The binder, a nanobody, covers a mostly helical surface on a nucleotidyltransferase substrate-binding family protein, where both ends of the target chain meet a helix from its middle. Hydrophobic side chains line this surface, with acidic ones around them.

Target sequence: MKKLDNFANCLDILKQADFELADSNDIYRMGVVGQFNLTFELAWKALQEVLRMHGVEGAETGSPREILQVGYKVGFVNDSSVWLLMLKKRNTSIHIYNEEEIDELIVFIRDSFIPAFTDLEETLQEKLIEVDEW

Starting nanobody: QVQLVESGGGLVQAGGSLRLSCAASGSISRNAPFGWYRQAPGKQRELVAAIAYFGKAIYADSVKGRFTISRDNAKNTVYLQMNSLKPGDTAVYYCNLFELDDGEKYHYWGQGTQVTVSS

Predicted structure:
């Protein structure tokens, strides 16, 4: 379970973020962005691991986008629009100087991305017990 | 190194109840599911119930509505409450922990506890 454990532990840290401090401390808010990027990386790798366990075609190799698309197709990933937005934000986060774009990202992390990560963690754990042979 | 120790088996009359426990110790993944299997003499080992970390459970059709699996994550312990027991439930019951590593499935087993249901 190393990949699922790493994802779950990283998500726990992100959930504990102090969003009031992120609003008033520039280094801390960039720490929240960094934690989001790491959590997203671990999320799609955990998804790939569980897809491979289920023998899902197209899960052996691929980009984050390809793995998320496969996961959505087979019902492991809900709400593809939120996950595609995460991917876009992760891909552009290292080039952001604009405080308004960072503020927007922090709001998405709190209100949309953390709930979607939580849903994926629960779904992946359910998929661990949904095999014909235990 | 993971160890699973079952307890709570015994002899009970049909219609009775038993509660099995399984304590896990060692290097246990927090996300590893627990399960209960059973094996009657001359039969293959079969899944009875499994439970995920967040409490989602599945059951064999033969035990649905009669058996309840639960887990205490703080104690790394899984339980099987067995109600309305039938002679056909007689078996050795095994605790199971499931690990996943690089797409490969890996199981840990306890020694088993005997459940005998008399008519």
């Amino acid at each position: 379970m190393k990949k699922l454990d790493n994802f779950a532990n990283c998500l726990d840290i992100l959930k504990q973020a102090d969003f009031e401090l992120a609003d008033s401390n520039d280094i801390y808010r960039m720490g929240v962005v960094g934690q989001f990027n790491l959590t997203f990386e671990l999320a799609w790798k955990a998804l790939q691991e569980v897809l491979r366990m289920h023998g899902v075609e197209g899960a052996e190799t691929g980009s984050p986008r390809e793995i998320l698309q496969v996961g959505y197709k087979v019902g492991f990933v809900n709400d593809s629009s939120v996950w595609l937005l995460m991917l876009k934000k992760r891909n552009t986060s290292i080039h952001i100087y604009n405080e308004e774009e960072i503020d927007e990202l922090i709001v998405f992390i709190r209100d949309s991305f953390i709930p979607a990560f939580t849903d994926l963690e629960e779904t992946l754990q359910e998929k661990l017990i949904e095999v014909d042979e235990w | 190194q993971v160890q699973l120790v079952e307890s709570g088996g015994g002899l009970v009359q049909a219609g009775g109840s038993l509660r099995l426990s399984c304590a896990a110790s060692g290097s246990i993944s927090r996300n590893a599911p627990f399960g209960w299997y059973r094996q009657a003499p001359g039969k293959q080992r079969e899944l009875v119930a499994a439970i995920a970390y967040f409490g989602k459970a599945i059951y064999a059709d033969s035990v649905k509505g009669r058996f309840t699996i639960s887990r205490d994550n703080a104690k790394n312990t899984v339980y099987l409450q067995m109600n309305s027991l039938k002679p056909g439930d007689t078996a050795v019951y095994y605790c199971n922990l499931f690990e996943l590593d690089d797409g490969e499935k890996y199981h840990y087993w306890g020694q088993g506890t005997q459940v005998t249901v008399s008519s």

Residues are numbered sequentially along each chain, not by an antibody scheme. All structures and outcomes here are computed predictions, not measurements. Each mutant is built on and compared with the baseline, the best design so far.

## Mutant 1: F34M

F34M leaves predicted affinity about the same, so the baseline stays. The binder's Phe34, in CDR1, only grazes the target's Trp134, and methionine makes no lasting contact. Nearby, binder Arg30 loses its contacts with target Ala8 and Asn9 at no evident net cost.

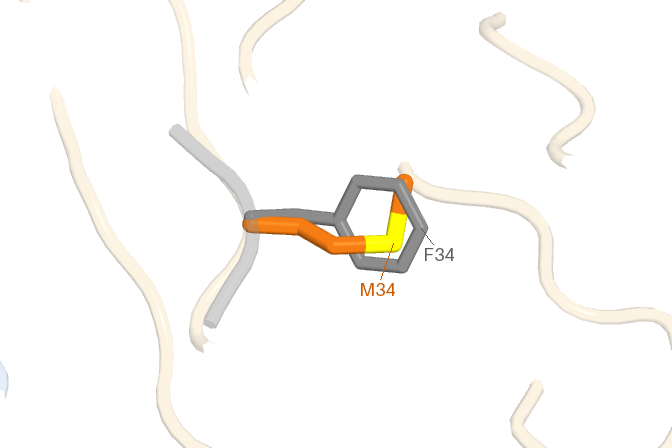
F34M, with no target residue near enough to draw; close-ups show old side chains in gray, new ones in orange and target residues in blue. In every panel, a dashed line is a polar contact in that particular model; the text counts only contacts that most of the models share.

## Mutant 2: N31Q

N31Q comes out level in the prediction and is not kept. The binder's Asn31 hydrogen-bonds through its side chain to the target's Asp5 and Gln125. The longer glutamine keeps the Gln125 bond and adds packing on Met1 and Ala8, but gives up the side-chain bond to Asp5. Several binder contacts with target Trp134 also disappear, so gains and losses may cancel.

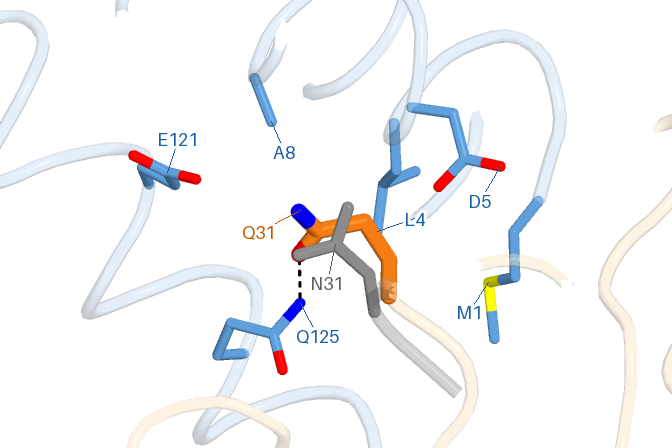
N31Q with target Met1, Leu4, Asp5, Ala8, Glu121 and Gln125.

## Mutant 3: R30Y+N31F

R30Y+N31F underperforms in silico and is dropped. The binder's Arg30 forms salt bridges with the target's Asp12 and Glu121 and a hydrogen bond to Asn9, whereas tyrosine hardly reaches the surface. Binder Phe31 packs on target Asp5, Ala8 and Gln125 but makes none of asparagine's hydrogen bonds. Aromatic rings seem a poor trade for this polar network, though either substitution could be responsible.

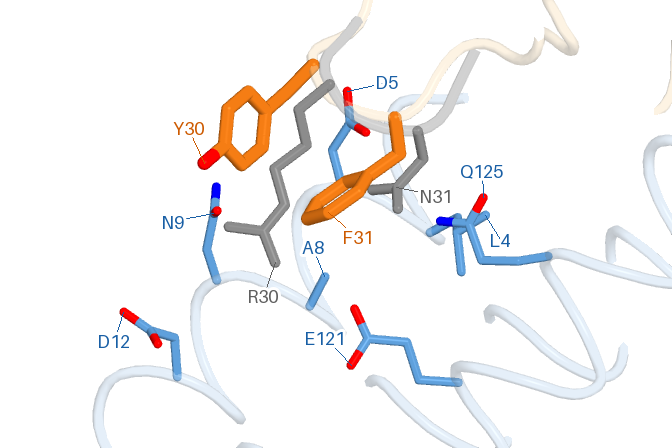
R30Y+N31F with target Asp5, Ala8, Asn9, Asp12, Glu121 and Gln125.

## Mutant 4: F54L+I58K

With F54L+I58K, predicted affinity is higher, and this mutant becomes the baseline. In CDR2, Leu54 lies against the target's Glu121, Glu122 and Gln125 just as phenylalanine does, and Lys58 takes over isoleucine's packing on target Ile129. Two hydrogen bonds are lost elsewhere, so the contacts do not explain the gain. A positive charge may suit this glutamate-rich helix, but neither substitution is tested alone.

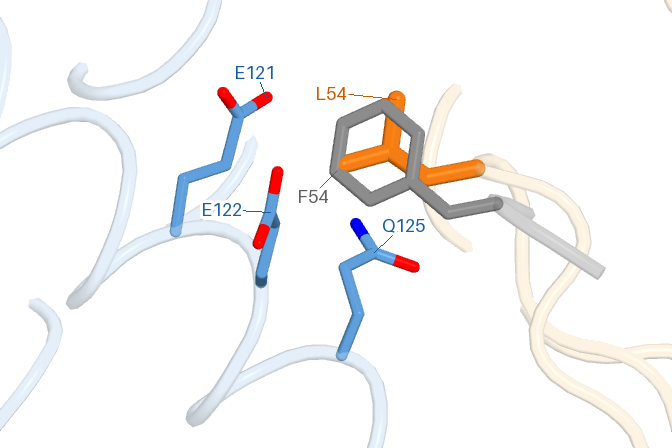
F54L with target Glu121, Glu122 and Gln125.

## Mutant 5: G103E+K105N

G103E+K105N falls far behind in the prediction and is discarded. In the baseline's CDR3, the Gly103 backbone hydrogen-bonds to the target's Glu49, and Lys105 rests on target Met53. The mutant cannot be placed reliably on the target, so its contacts are unknown. Glutamate may restrict the loop or repel target Glu49, while asparagine removes both reach and positive charge.

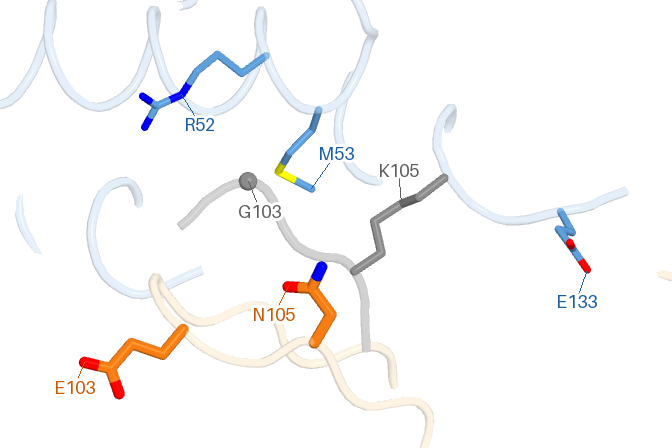
G103E+K105N with target Arg52, Met53 and Glu133.

## Mutant 6: A32L+D101S

Predicted affinity is much lower for A32L+D101S, which is set aside. The binder's Ala32 just brushes the target's Met1, and binder Asp101 sits near the like-charged target Glu49. Removing that charge looks harmless on chemical grounds, yet no convincing complex emerges. Leucine may crowd CDR1, or the aspartate may help shape CDR3.

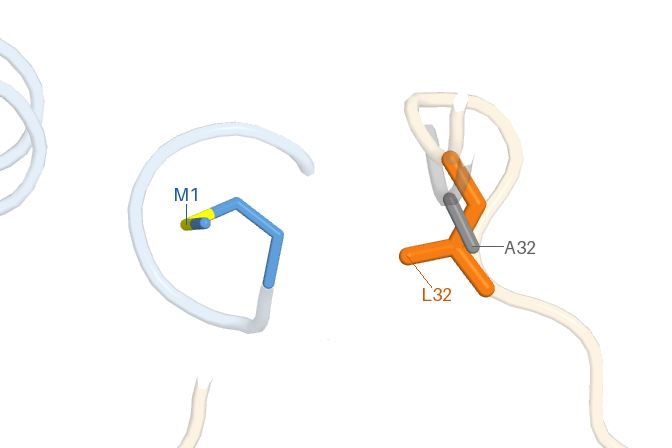
A32L with target Met1.

## Mutant 7: L100V

L100V comes out behind in the prediction, and leucine stays. The binder's Leu100 packs on the target's Met1, Glu49 and Met53 and shares a backbone-to-backbone hydrogen bond with Met1. Valine still touches both methionines but loses the Glu49 contact and that bond. Being shorter and branched next to the backbone, it probably seats CDR3 less well.

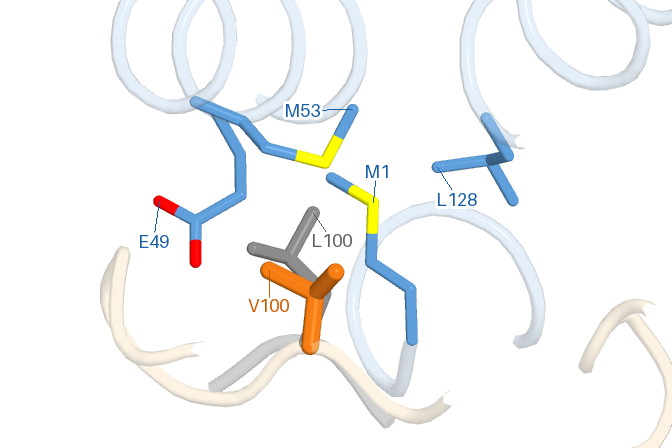
L100V with target Met1, Glu49, Met53 and Leu128.

## Mutant 8: A57Y+K105L

A57Y+K105L underperforms by a wide margin in silico and is not adopted. In the baseline, Ala57 of CDR2 scarcely meets the target's Ile129, and binder Lys105 lies on target Met53. Leucine could in principle pack against methionine, but the mutant has no dependable binding position. The added bulk of tyrosine or the lost charge of lysine could be the cause.

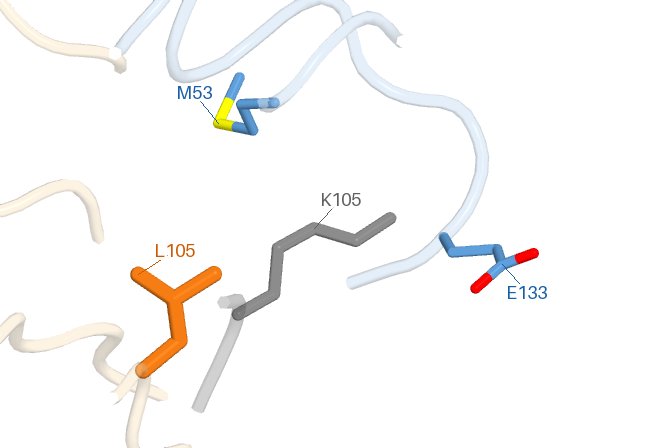
K105L overlaid on the baseline's pose, with target Met53 and Glu133.

## Mutant 9: F34S+K58E

F34S+K58E has far lower predicted affinity, leaving the baseline in place. The binder's Phe34 has no stable target contact, while its Lys58 packs on target Ile129. The mutant's placement is too uncertain to read. Glutamate may be repelled by the acidic helix, and serine may remove internal packing that phenylalanine or methionine can supply.

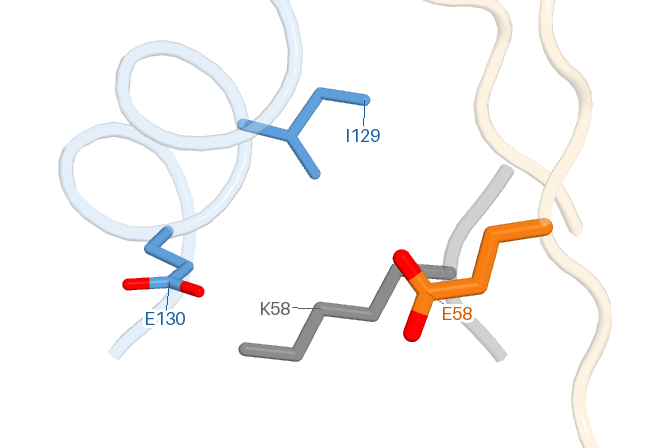
K58E with target Ile129 and Glu130.

## Mutant 10: A52G+Y53D

A52G+Y53D ends up well behind in the prediction and goes no further. Both CDR2 positions meet the target's Gln125 in the baseline, Ala52 by packing and Tyr53 through a backbone hydrogen bond. No reliable complex is predicted for the mutant. Glycine removes a methyl group and aspartate replaces a large ring with a charge, and either might unsettle the loop.

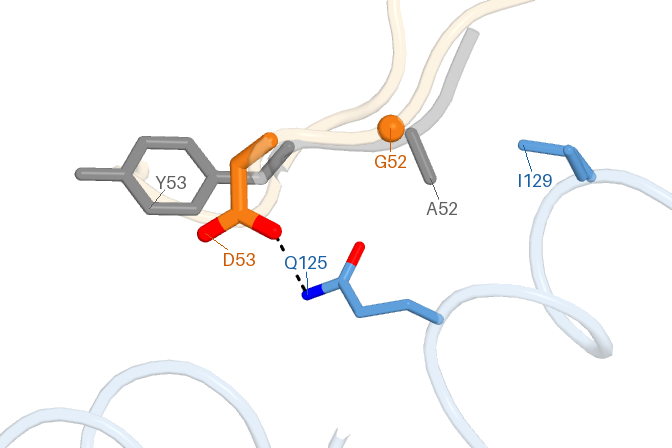
A52G+Y53D with target Gln125 and Ile129.

## Mutant 11: R30M+Y53I

In silico, R30M+Y53I underperforms badly and is left out. The baseline's Arg30 pairs with the target's Asp12 and hydrogen-bonds to Asn9, and methionine cannot replace that charge. Isoleucine could in principle keep the backbone bond from binder position 53 to target Gln125, but may change the loop's shape. Without a trustworthy model of the complex, both explanations remain tentative.

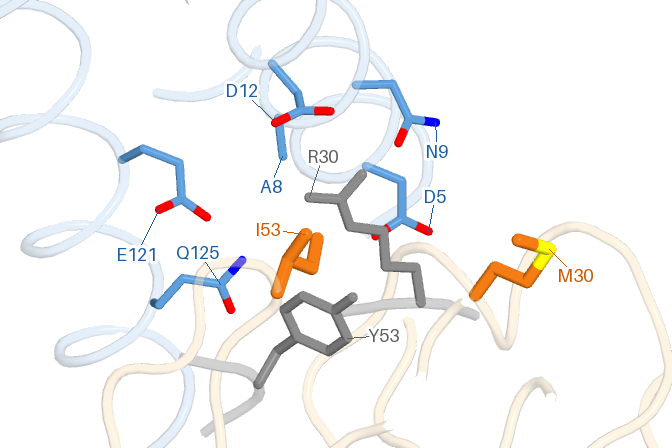
R30M+Y53I with target Asp5, Ala8, Asn9, Asp12, Glu121 and Gln125.

## Mutant 12: F98M

F98M comes out ahead in the prediction and is carried forward as the baseline. Before the substitution, Phe98 of CDR3 packs on the target's Met1 and Met53. Methionine keeps Met1 and exchanges Met53 for Leu128 and Trp134. Its flexible chain probably fits among these hydrophobic residues better than a rigid ring, and here the gain belongs to a single substitution.

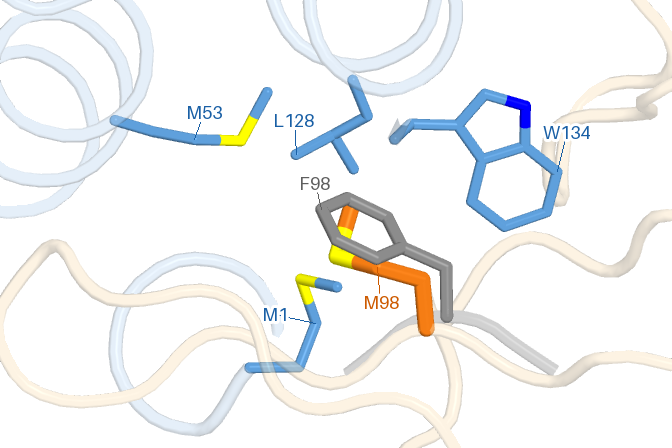
F98M with target Met1, Met53, Leu128 and Trp134.

## Mutant 13: N31T+K105R

N31T+K105R outperforms the baseline in silico and replaces it. The binder's Thr31 keeps asparagine's hydrogen bonds to the target's Asp5 and adds packing there, while giving up the bond to Gln125. Next door, binder Arg30 gains a hydrogen bond to the backbone of target Ala8. Binder Arg105 stays on target Met53 but lacks lysine's bond to the Glu133 backbone. A snugger CDR1 is a plausible reason, though the credit cannot be divided.

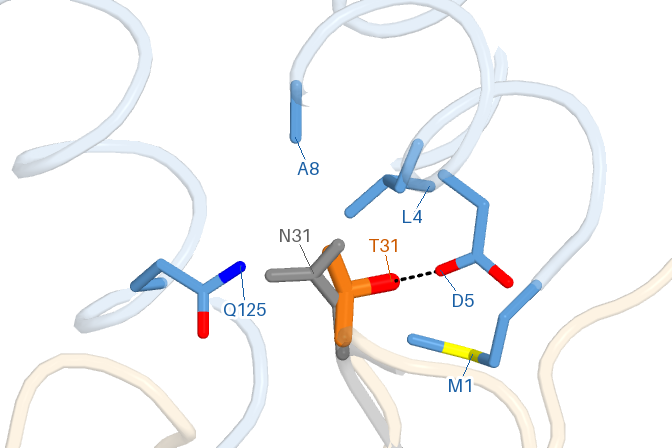
N31T with target Met1, Leu4, Asp5, Ala8 and Gln125.

## Mutant 14: R30K+D101E

Predicted affinity is essentially unchanged by R30K+D101E, and the baseline stands. The binder's Lys30 preserves the salt bridge to the target's Asp12 and the hydrogen bonds to Asp5 and Asn9, losing the Ala8 contacts. Binder Glu101 trades aspartate's closeness to target Glu49 for a hydrogen bond to the Met1 backbone. At position 30, positive charge may matter more than which residue carries it.

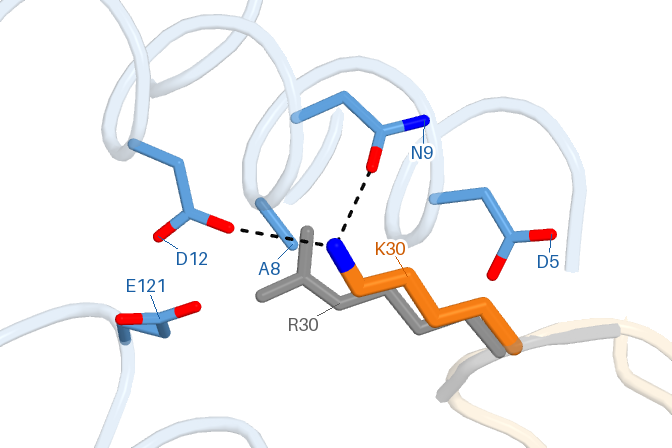
R30K with target Asp5, Ala8, Asn9, Asp12 and Glu121.

## Mutant 15: L97I+R105E

L97I+R105E lowers predicted affinity and is not retained. Neither leucine nor isoleucine at binder position 97 holds a target contact, and Glu105 packs on target Met53 as arginine does. Binder Arg30 loses its bond to the target's Ala8 backbone. These small shifts explain little. The charge reversal near target Glu133 may hurt, but an indirect effect of isoleucine is also possible.

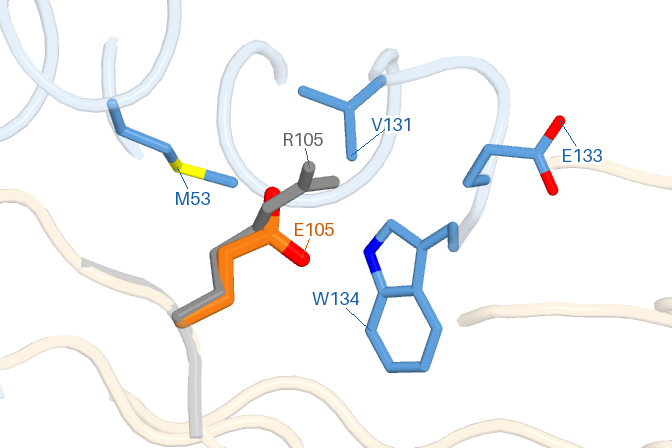
R105E with target Met53, Val131, Glu133 and Trp134.

## Mutant 16: D101E

D101E alone performs on a par with the baseline in silico and is not taken up. Glutamate again escapes the close approach to the target's Glu49 and bonds to the Met1 backbone, while binder Pro33 loses its packing on target Leu128. The tidier local chemistry brings no net predicted gain. This also suggests that R30K is roughly neutral in mutant 14.

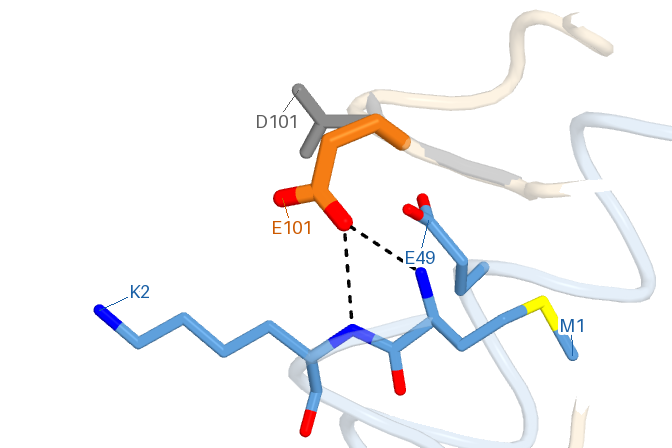
D101E with target Met1, Lys2 and Glu49.

## Mutant 17: T31S+A52E

T31S+A52E is neither ahead nor behind in the prediction, so the baseline holds. The binder's Ser31 keeps threonine's hydrogen bonds to the target's Asp5 and adds one to Gln125. Binder Glu52 packs on target Gln125 and Ile129 as alanine does, although neighboring Tyr53 loses its backbone bond to Gln125. A hydroxyl seems sufficient at position 31, and an added acid is tolerated here despite the acidic surface.

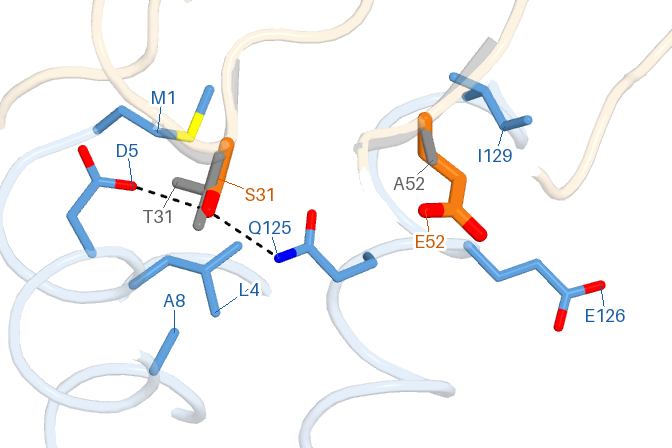
T31S+A52E with target Leu4, Asp5, Gln125, Glu126 and Ile129.

## Mutant 18: T31N+M98F

For T31N+M98F, which restores two starting residues, predicted affinity is lower, and the baseline is kept. The binder's Asn31 regains its bond to the target's Gln125 but stops packing on Asp5. Binder Phe98 touches target Met1, Met53, Leu128 and Val131 but leaves Trp134, and binder Pro33 and Tyr37 also lose contacts with that tryptophan. A looser hold on it may contribute, consistent with mutant 12, though position 31 could share the blame.

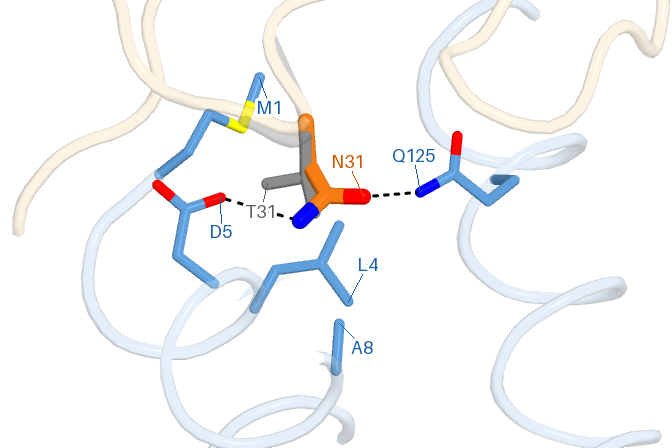
T31N with target Met1, Leu4, Asp5, Ala8 and Gln125.

## The resulting design

The best design is mutant 13, carrying N31T+F54L+I58K+F98M+K105R. Its predicted affinity is far higher than that of the starting nanobody, and its interface is modelled with confidence.

Final nanobody: QVQLVESGGGLVQAGGSLRLSCAASGSISRTAPFGWYRQAPGKQRELVAAIAYLGKAKYADSVKGRFTISRDNAKNTVYLQMNSLKPGDTAVYYCNLMELDDGERYHYWGQGTQVTVSS

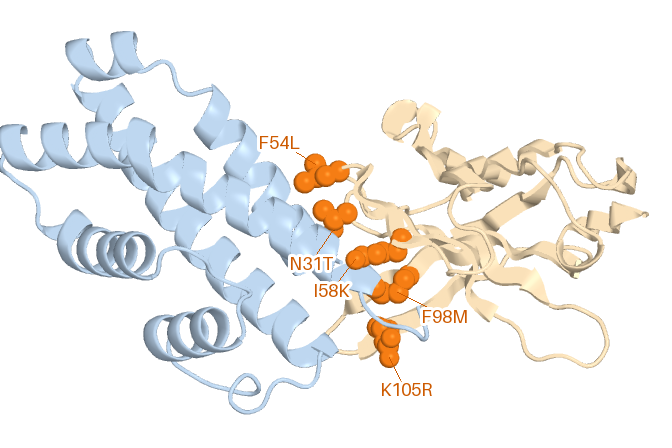
The whole final complex, with the target in pale blue, the binder in pale orange and side chains that differ from the start as orange spheres.

## What this target wants

The predictions favor close hydrophobic packing around the target's Leu128, Ile129 and Trp134, supplied by binder Pro33, Ala50 and Met98 together with framework Tyr37 and Leu47. The clearest preferences, each from a single substitution, are methionine over phenylalanine at binder position 98 and leucine over valine at 100, where the binder meets target Met1, Glu49 and Met53.

Along the target's first helix, they favor a positive side chain at binder position 30, arginine or lysine, to pair with Asp12. Position 31 suits a hydrogen-bonding side chain near target Asp5, with threonine or serine in the leading designs. Leu54 and Lys58 in CDR2 and Arg105 in CDR3 also belong to the favored design, though each is supported only as part of a pair.

The predictions argue for caution about removing positive charge at binder positions 30, 58 or 105, replacing Tyr53 or Gly103, and enlarging Ala32 or Ala57. All of these warnings come from double mutants, so none is pinned to one substitution. Added contacts alone are a poor guide, since several mutants gain them with no rise in predicted affinity.